Scientist: What is the target, and where does the binder sit on it?

Colleague: It is a protein containing a response regulatory domain. The site takes in one face of a helix, a neighbouring strand and nearby loops, and a 78-residue minibinder lies against it with two helices. All the structures and binding effects here are computed, and none is measured.

Scientist: The target sequence is: MTDNRLTGRRILVAEDEYVMAMDLTQELAGMGAIVIGPAPSVERAVDLIECTPCIDAAILDINLGGEMIFPAADRLCARGVPFLFTTGYDQSIIPARFCGKPRCEKPVGSGKLCRVLARIIPAQTA

The starting binder is: SYADMTQQELLQEFYALMRELHNKFPERDDVANMLWHASMEGDLAEAARLIEKYGADNAEFKSIMEQIHAVNQEMQRQ

Modelled complex:
């Protein structure tokens, strides 16, 4: 019932585990979203952000291949792009500048991530 | 033909093949992950190297990896 919130939306996915990336991509595509990425590294995520003029929202794994996603998150903040974090079992400290961003602890299903994402995108009420 | 597909259609085909690889060869998930990383990074040479190195002992595994590579080559060409 919230599928309309993501239809036509351009969603960046930064995830370094391919099964999760595959599940997210297939779930988002099934909801009519356009997937940017998935990006398996911070460098690739930053490149995509810099090369992609329209990003409606993002799903960001905090620890992406052993590197922290925060440079990519900073670029999204600068562009006013809403995003959520996913976190592993570790207790990584999120810098205070991101304290208001939604955080979903793994293991988390792609369906829940899509529902949280739909809530943070400004636009039409479902 | 992959050349007639949009980026999003190619990405969907790519992940359909990745899921087939995962389902048929769960014991080779580490190789699938390496191929996925190389593909998403656009590192076509590394993807080809992985196929040669890890596909030699199983024709079906190699064939699916080659199909994934072909889709990825088109995604990178566009």
């Amino acid at each position: 019932m919230t599928d309309n919130r993501l239809t036509g939306r351009r969603i960046l996915v930064a995830e370094d585990e391919y099964v999760m990336a595959m599940d997210l991509t297939q779930e988002l595509a099934g909801m009519g979203a356009i997937v940017i990425g998935p990006a398996p590294s911070v460098e690739r995520a930053v490149d995509l952000i810099e090369c992609t003029p329209c990003i409606d929202a993002a799903i960001l794994d905090i620890n992406l291949g052993g590197e922290m996603i925060f440079p990519a998150a900073d670029r999204l903040c600068a562009r006013g792009v809403p995003f959520l974090f996913t976190t592993g079992y570790d207790q990584s400290i999120i810098p205070a500048r991101f304290c208001g961003k939604p955080r979903c602890e793994k293991p988390v299903g792609s369906g829940k991530l899509c529902r949280v994402l739909a809530r943070i995108i400004p636009a039409q009420t479902a | 033909s992959y050349a007639d597909m949009t980026q999003q259609e190619l990405l969907q085909e790519f992940y359909a093949l990745m899921r087939e690889l995962h389902n048929k060869f769960p014991e080779r998930d580490d190789v699938a992950n390496m191929l996925w990383h190389a593909s998403m990074e656009g590192d076509l040479a590394e993807a080809a190297r992985l196929i040669e190195k890890y596909g030699a002992d199983n024709a079906e595994f190699k064939s699916i990896m080659e199909q994934i590579h072909a889709v990825n080559q088109e995604m990178q060409r566009q």

What happens with Tyr15 to Phe, in the binder's first helix?

Colleague: Predicted affinity is higher, and this becomes the best design so far. Both rings lie against the target's Met22, Thr25 and Pro38, but Phe trades contact with Gln26 for Ala21. This largely nonpolar patch probably suits a ring without a hydroxyl.

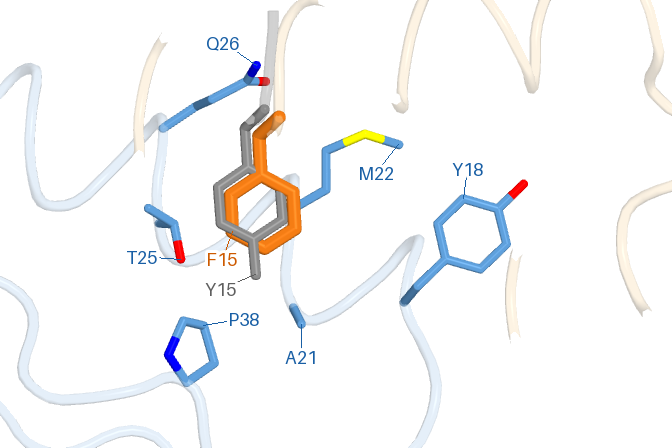
Binder Tyr15 (gray) to Phe (orange), with target residues in blue, including Ala21, Met22, Thr25, Gln26 and Pro38. Only one of the repeated predictions is pictured each time, with dashes for its possible hydrogen bonds; a bond that most other predictions lack is treated as absent in the text.

Scientist: With Phe15 in place, what about His37 to Val in the second helix?

Colleague: Predicted binding is about the same, so His37 stays. Val still touches the target's Pro40 but loses the contact and backbone hydrogen bond with Asp16. The binder's Asn33 gains a bond to that backbone, which may compensate.

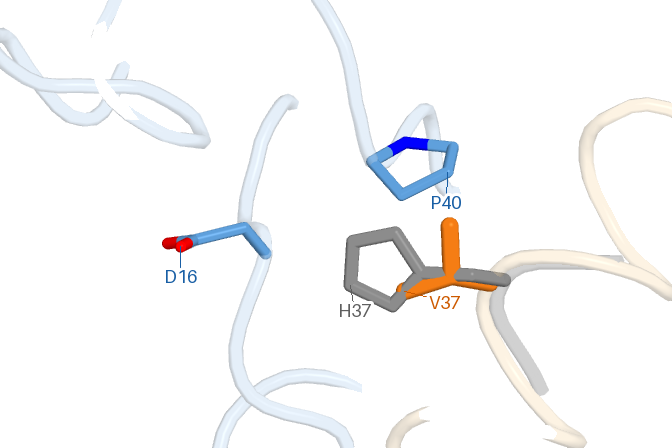
Binder His37 to Val, beside target Asp16 and Pro40.

Scientist: How does Arg19 to Tyr fare, in the first helix?

Colleague: It is predicted to impair binding. Arg forms a salt bridge with the target's Asp23 and a hydrogen bond with Gln26, while resting on Met22. Tyr keeps Met22 and hydrogen-bonds to Asp23, but that apparently cannot replace the charge pairing and the link to Gln26.

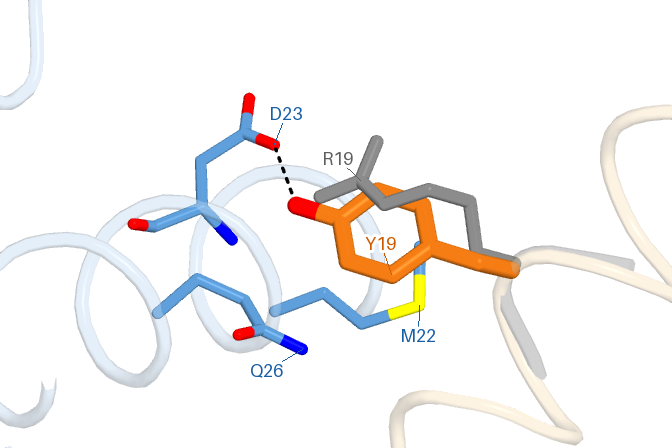
Binder Arg19 to Tyr, with target Met22, Asp23 and Gln26.

Scientist: And Leu11 to Met, earlier in that helix?

Colleague: Predicted binding is weaker. Leu nestles among the target's Thr25, Val35 and Pro38, whereas Met only grazes Gly37. The binder's Gln8 also loses its hydrogen bond to the Val35 backbone. The branched shape of Leu seems to matter, since both side chains are hydrophobic.

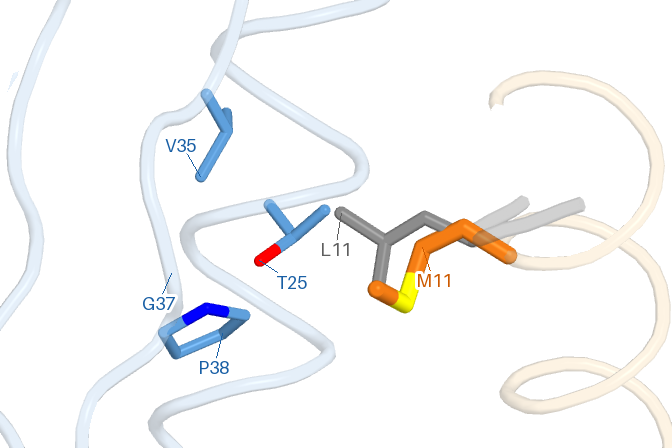
Binder Leu11 to Met, near target Thr25, Val35, Gly37 and Pro38.

Scientist: What does Trp36 to Arg do in the second helix?

Colleague: Predicted affinity is much lower. Trp spreads across the target's Glu15, Asp16, Tyr18, Ala21 and Pro40. Arg hydrogen-bonds to the backbones of Glu15 and Asp16 but leaves Tyr18 and Pro40, and the binder's His22 loses its bond to Tyr18. New hydrogen bonds, here and elsewhere, appear to be poor compensation for a broad aromatic surface.

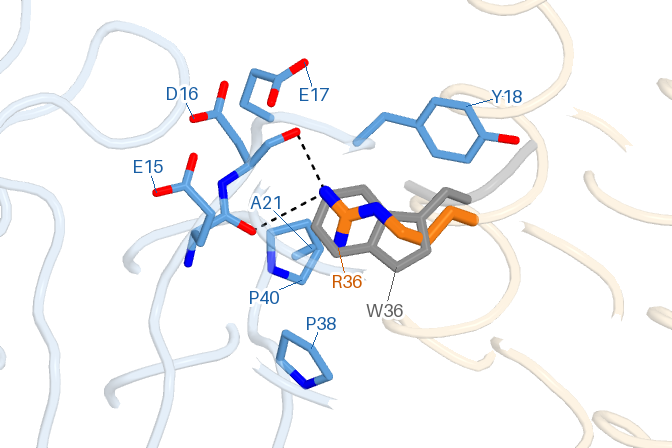
Binder Trp36 to Arg, among target residues including Glu15, Asp16, Tyr18, Ala21 and Pro40.

Scientist: Further along that helix, what about Glu41 to Met?

Colleague: The two designs are about level by the score, and Glu41 remains. Met keeps contact with the target's Pro40 and exchanges a hydrogen bond to Ser41 for contact with Arg44. That may be an even trade.

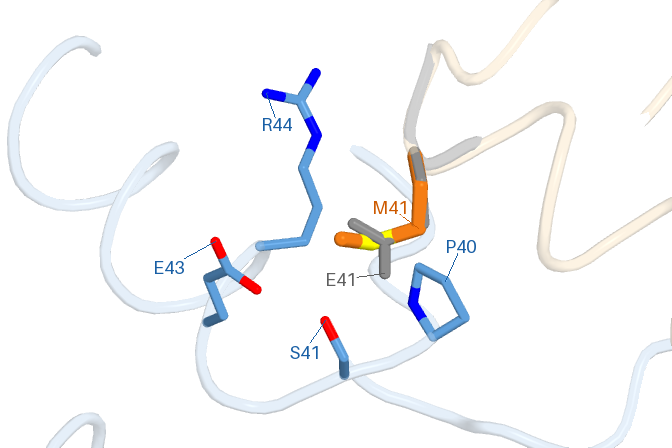
Binder Glu41 to Met, with target Pro40, Ser41, Glu43 and Arg44.

Scientist: What comes of changing the binder's Phe15 to Trp?

Colleague: That design is inferior by the score. Trp retains the partners of Phe and adds the target's Tyr18 and Gln26. However, the binder's Leu11, Trp36 and Glu41 lose contact with the target's Pro38, Glu15 and Pro40, respectively. The bulkier ring may gain its contacts at the expense of the surrounding fit.

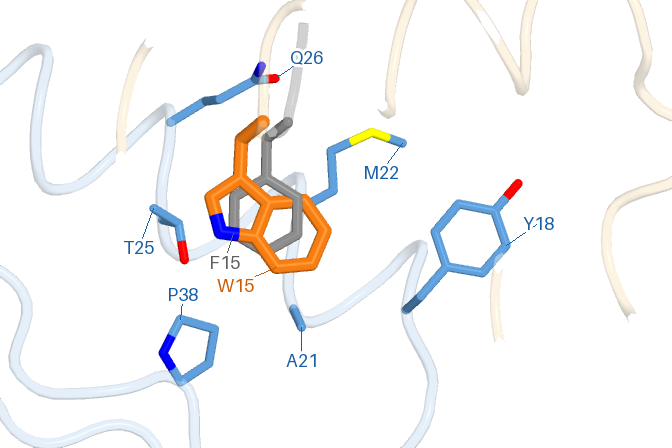
Binder Phe15 to Trp, against target Tyr18, Ala21, Met22, Thr25, Gln26 and Pro38.

Scientist: Suppose Phe15 to Trp comes together with Trp36 to Glu?

Colleague: Predicted binding is far weaker than for the best design so far. The binder shifts, with Trp15 reaching the target's Pro40 and bonding to the Pro38 backbone, while the binder's Leu11 leaves Val35 and Pro38. Glu36 merely brushes the target's Asp16, Glu17 and Tyr18. Replacing a ring with a negative charge beside this acidic loop is plausibly costly, though the Glu change is not seen alone.

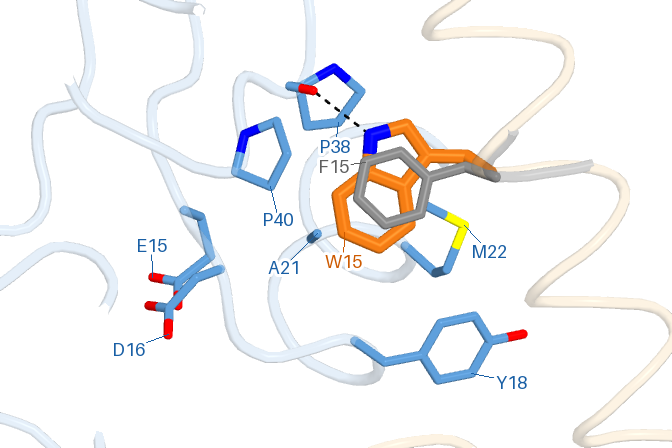
Binder Phe15 to Trp, with the old binder laid onto the new pose, near target Tyr18, Ala21, Met22, Pro38 and Pro40.

Scientist: How about Met40 to Ile, in the second helix?

Colleague: Predicted affinity is lower. Both touch the target's Pro40, but with Ile the binder backbone no longer hydrogen-bonds to the target's Arg44, and the binder's Glu41 comes away from Pro40. Flexible, unbranched Met may let this stretch settle more closely.

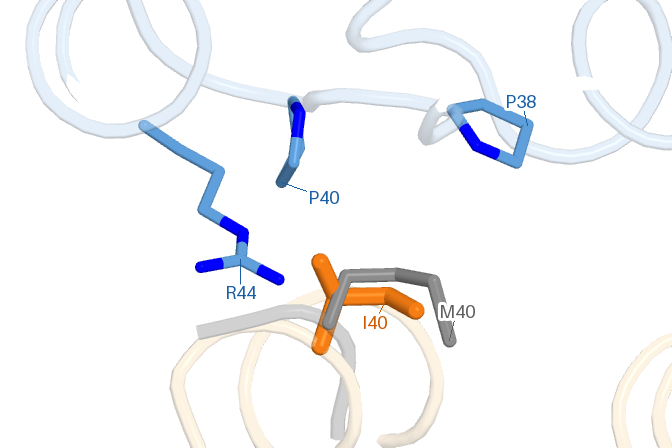
Binder Met40 to Ile, beside target Pro38, Pro40 and Arg44.

Scientist: And His22 to Val, in the first helix?

Colleague: This change is predicted to impair binding. His touches the target's Tyr18 and Val19 and hydrogen-bonds to Tyr18. Val still touches Tyr18, but its side chain cannot form that bond, and the binder's Asn33 loses its bond to the Tyr18 backbone. This suggests that Tyr18 benefits from polar partners.

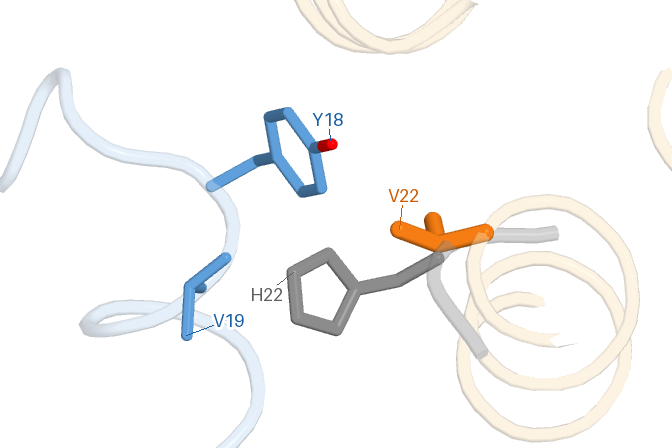
Binder His22 to Val, with target Tyr18 and Val19.

Scientist: What about Gln12 to Leu in the first helix, along with Asp29 to Ser in the second?

Colleague: Predicted binding is stronger, so both join Phe15 in the best design so far. Leu rests against the target's Ala29, which Gln hardly reaches. Ser stays in contact with the target's Tyr18 without the hydrogen bond Asp makes. A better nonpolar match at Ala29 could help, as could less negative charge near an acidic site, but the effects cannot be separated.

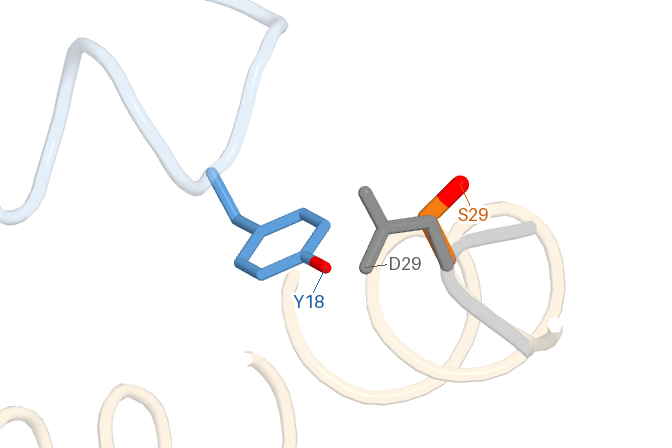
Binder Asp29 to Ser, next to target Tyr18.

Scientist: On that design, what does Met40 to Trp do?

Colleague: It gives lower predicted affinity. Trp extends beyond the target's Pro40 to touch Gly37, Pro38, Ala39 and Arg44. Yet, as with Ile, the backbone bond to Arg44 disappears and the binder's Glu41 leaves Pro40. Those shared losses may matter more than the added coverage.

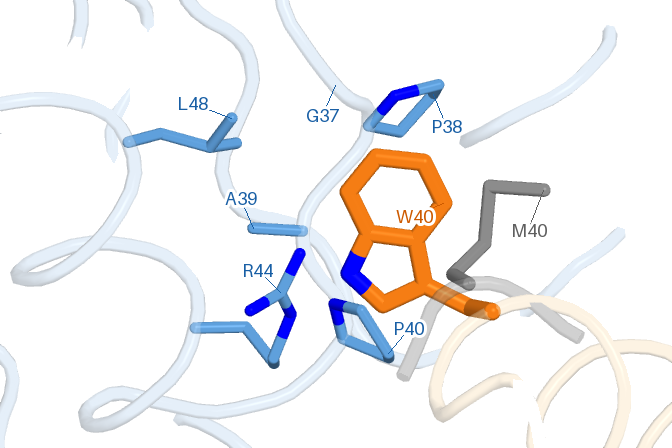
Binder Met40 to Trp, near target Gly37, Pro38, Ala39, Pro40 and Arg44.

Scientist: How does His37 to Val fare now that the binder has Leu12 and Ser29?

Colleague: Predicted affinity is again essentially unchanged, and His37 is kept. Val holds on to the target's Pro40 and loses Asp16, this time with no new bond elsewhere. The bond from His to the Asp16 backbone therefore looks dispensable.

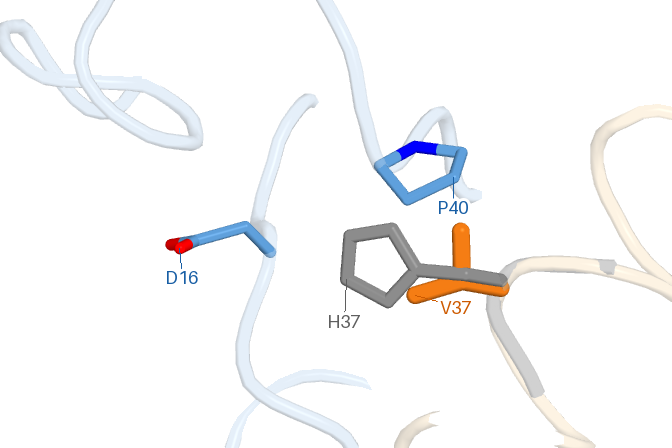
Binder His37 to Val, shown with target Asp16 and Pro40.

Scientist: And Phe15 to Tyr, returning to the binder's starting residue?

Colleague: The design is inferior by the score. Tyr touches the target's Met22, Thr25 and Pro38 but loses Ala21, and the binder's Trp36 loses Glu15. Taken with the Trp15 result, this points to a patch suited to a nonpolar ring of moderate size.

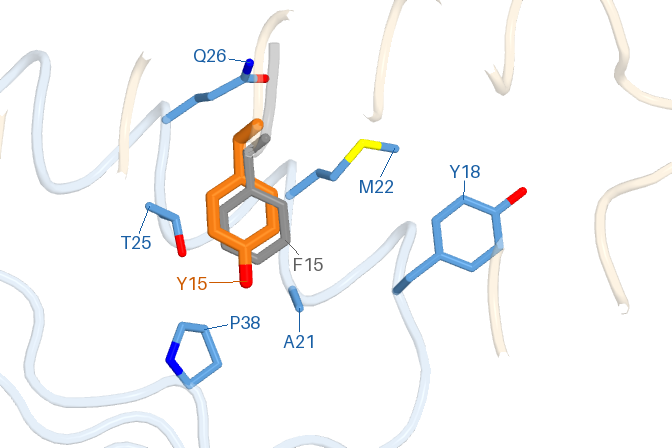
Binder Phe15 to Tyr, among target residues including Ala21, Met22, Thr25 and Pro38.

Scientist: What is the effect of Trp36 to Tyr in the binder?

Colleague: It is predicted to improve binding, and Tyr36 enters the best design so far. Like Trp, Tyr lies against the target's Asp16, Tyr18, Ala21 and Pro40. It gives up packing against Glu15 and Glu17, but reaches Pro38 and hydrogen-bonds to the Glu15 backbone. Arg also bonds to that backbone, so the advantage probably lies in combining the bond with an aromatic ring.

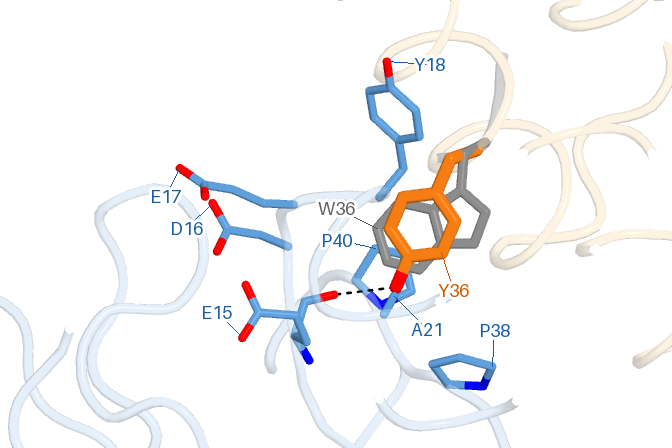
Binder Trp36 to Tyr, surrounded by target Glu15, Asp16, Glu17, Tyr18, Ala21, Pro38 and Pro40.

Scientist: With Tyr36 in the binder, what about His22 to Gln?

Colleague: Predicted binding is comparable, so His22 stays. Gln loses contact with the target's Met22 but preserves both the contact and the hydrogen bond with Tyr18. Set beside the Val result, this suggests that the bond matters more than the His ring.

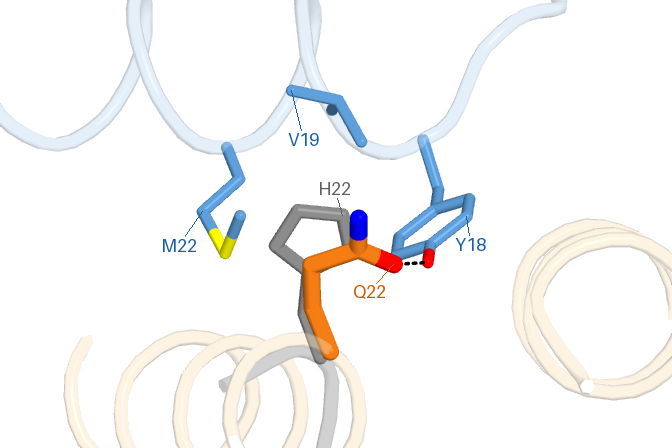
Binder His22 to Gln, near target Tyr18, Val19 and Met22.

Scientist: And Ala16 to Tyr, in the first helix?

Colleague: There is no clear difference by the score, and Ala16 is retained. Either residue only skims the target's Gln26, so the larger side chain seems to find nothing useful at this edge of the interface.

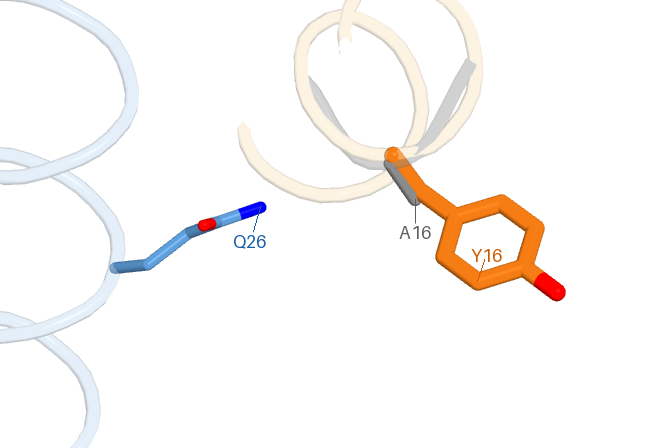
Binder Ala16 to Tyr, beside target Gln26.

Scientist: Which design is best overall?

Colleague: The one combining Gln12 to Leu, Tyr15 to Phe, Asp29 to Ser and Trp36 to Tyr. Its predicted binding is far stronger than that of the starting design, and its interface is modelled with confidence.

Its sequence is: SYADMTQQELLLEFFALMRELHNKFPERSDVANMLYHASMEGDLAEAARLIEKYGADNAEFKSIMEQIHAVNQEMQRQ

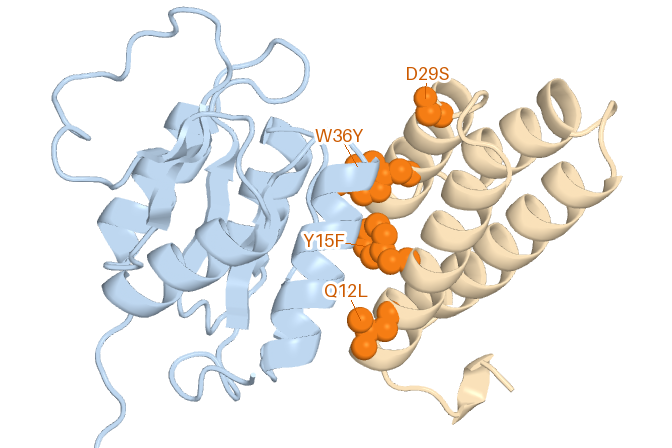
The whole final complex, with the target pale blue, the binder pale orange and the side chains that differ from the start as orange spheres.

Scientist: So what does this target want from a binder?

Colleague: The predictions favor two well-fitted aromatic residues at the centre. One is Phe at binder position 15, against the target's Ala21, Met22, Thr25 and Pro38. The other is Tyr at 36, touching the target's Tyr18 and Pro40 while bonding to the backbone of the acidic loop.

Around them, they favor the binder's Leu11 against target Val35, Arg19 paired with target Asp23, and flexible Met40 on target Pro40. Binder position 22 does best with a hydrogen-bonding partner for target Tyr18, either His or Gln. Leu12 and Ser29 are favored as a pair, while binder positions 16, 37 and 41 tolerate the substitutions tried.

The predictions argue against a charged residue at binder position 36, a hydroxyl or larger ring at 15, Met at 11, Tyr at 19, Val at 22, and Ile or Trp at 40. They also caution against adding bulk just to touch more of the target, since neighbouring residues can lose their own contacts.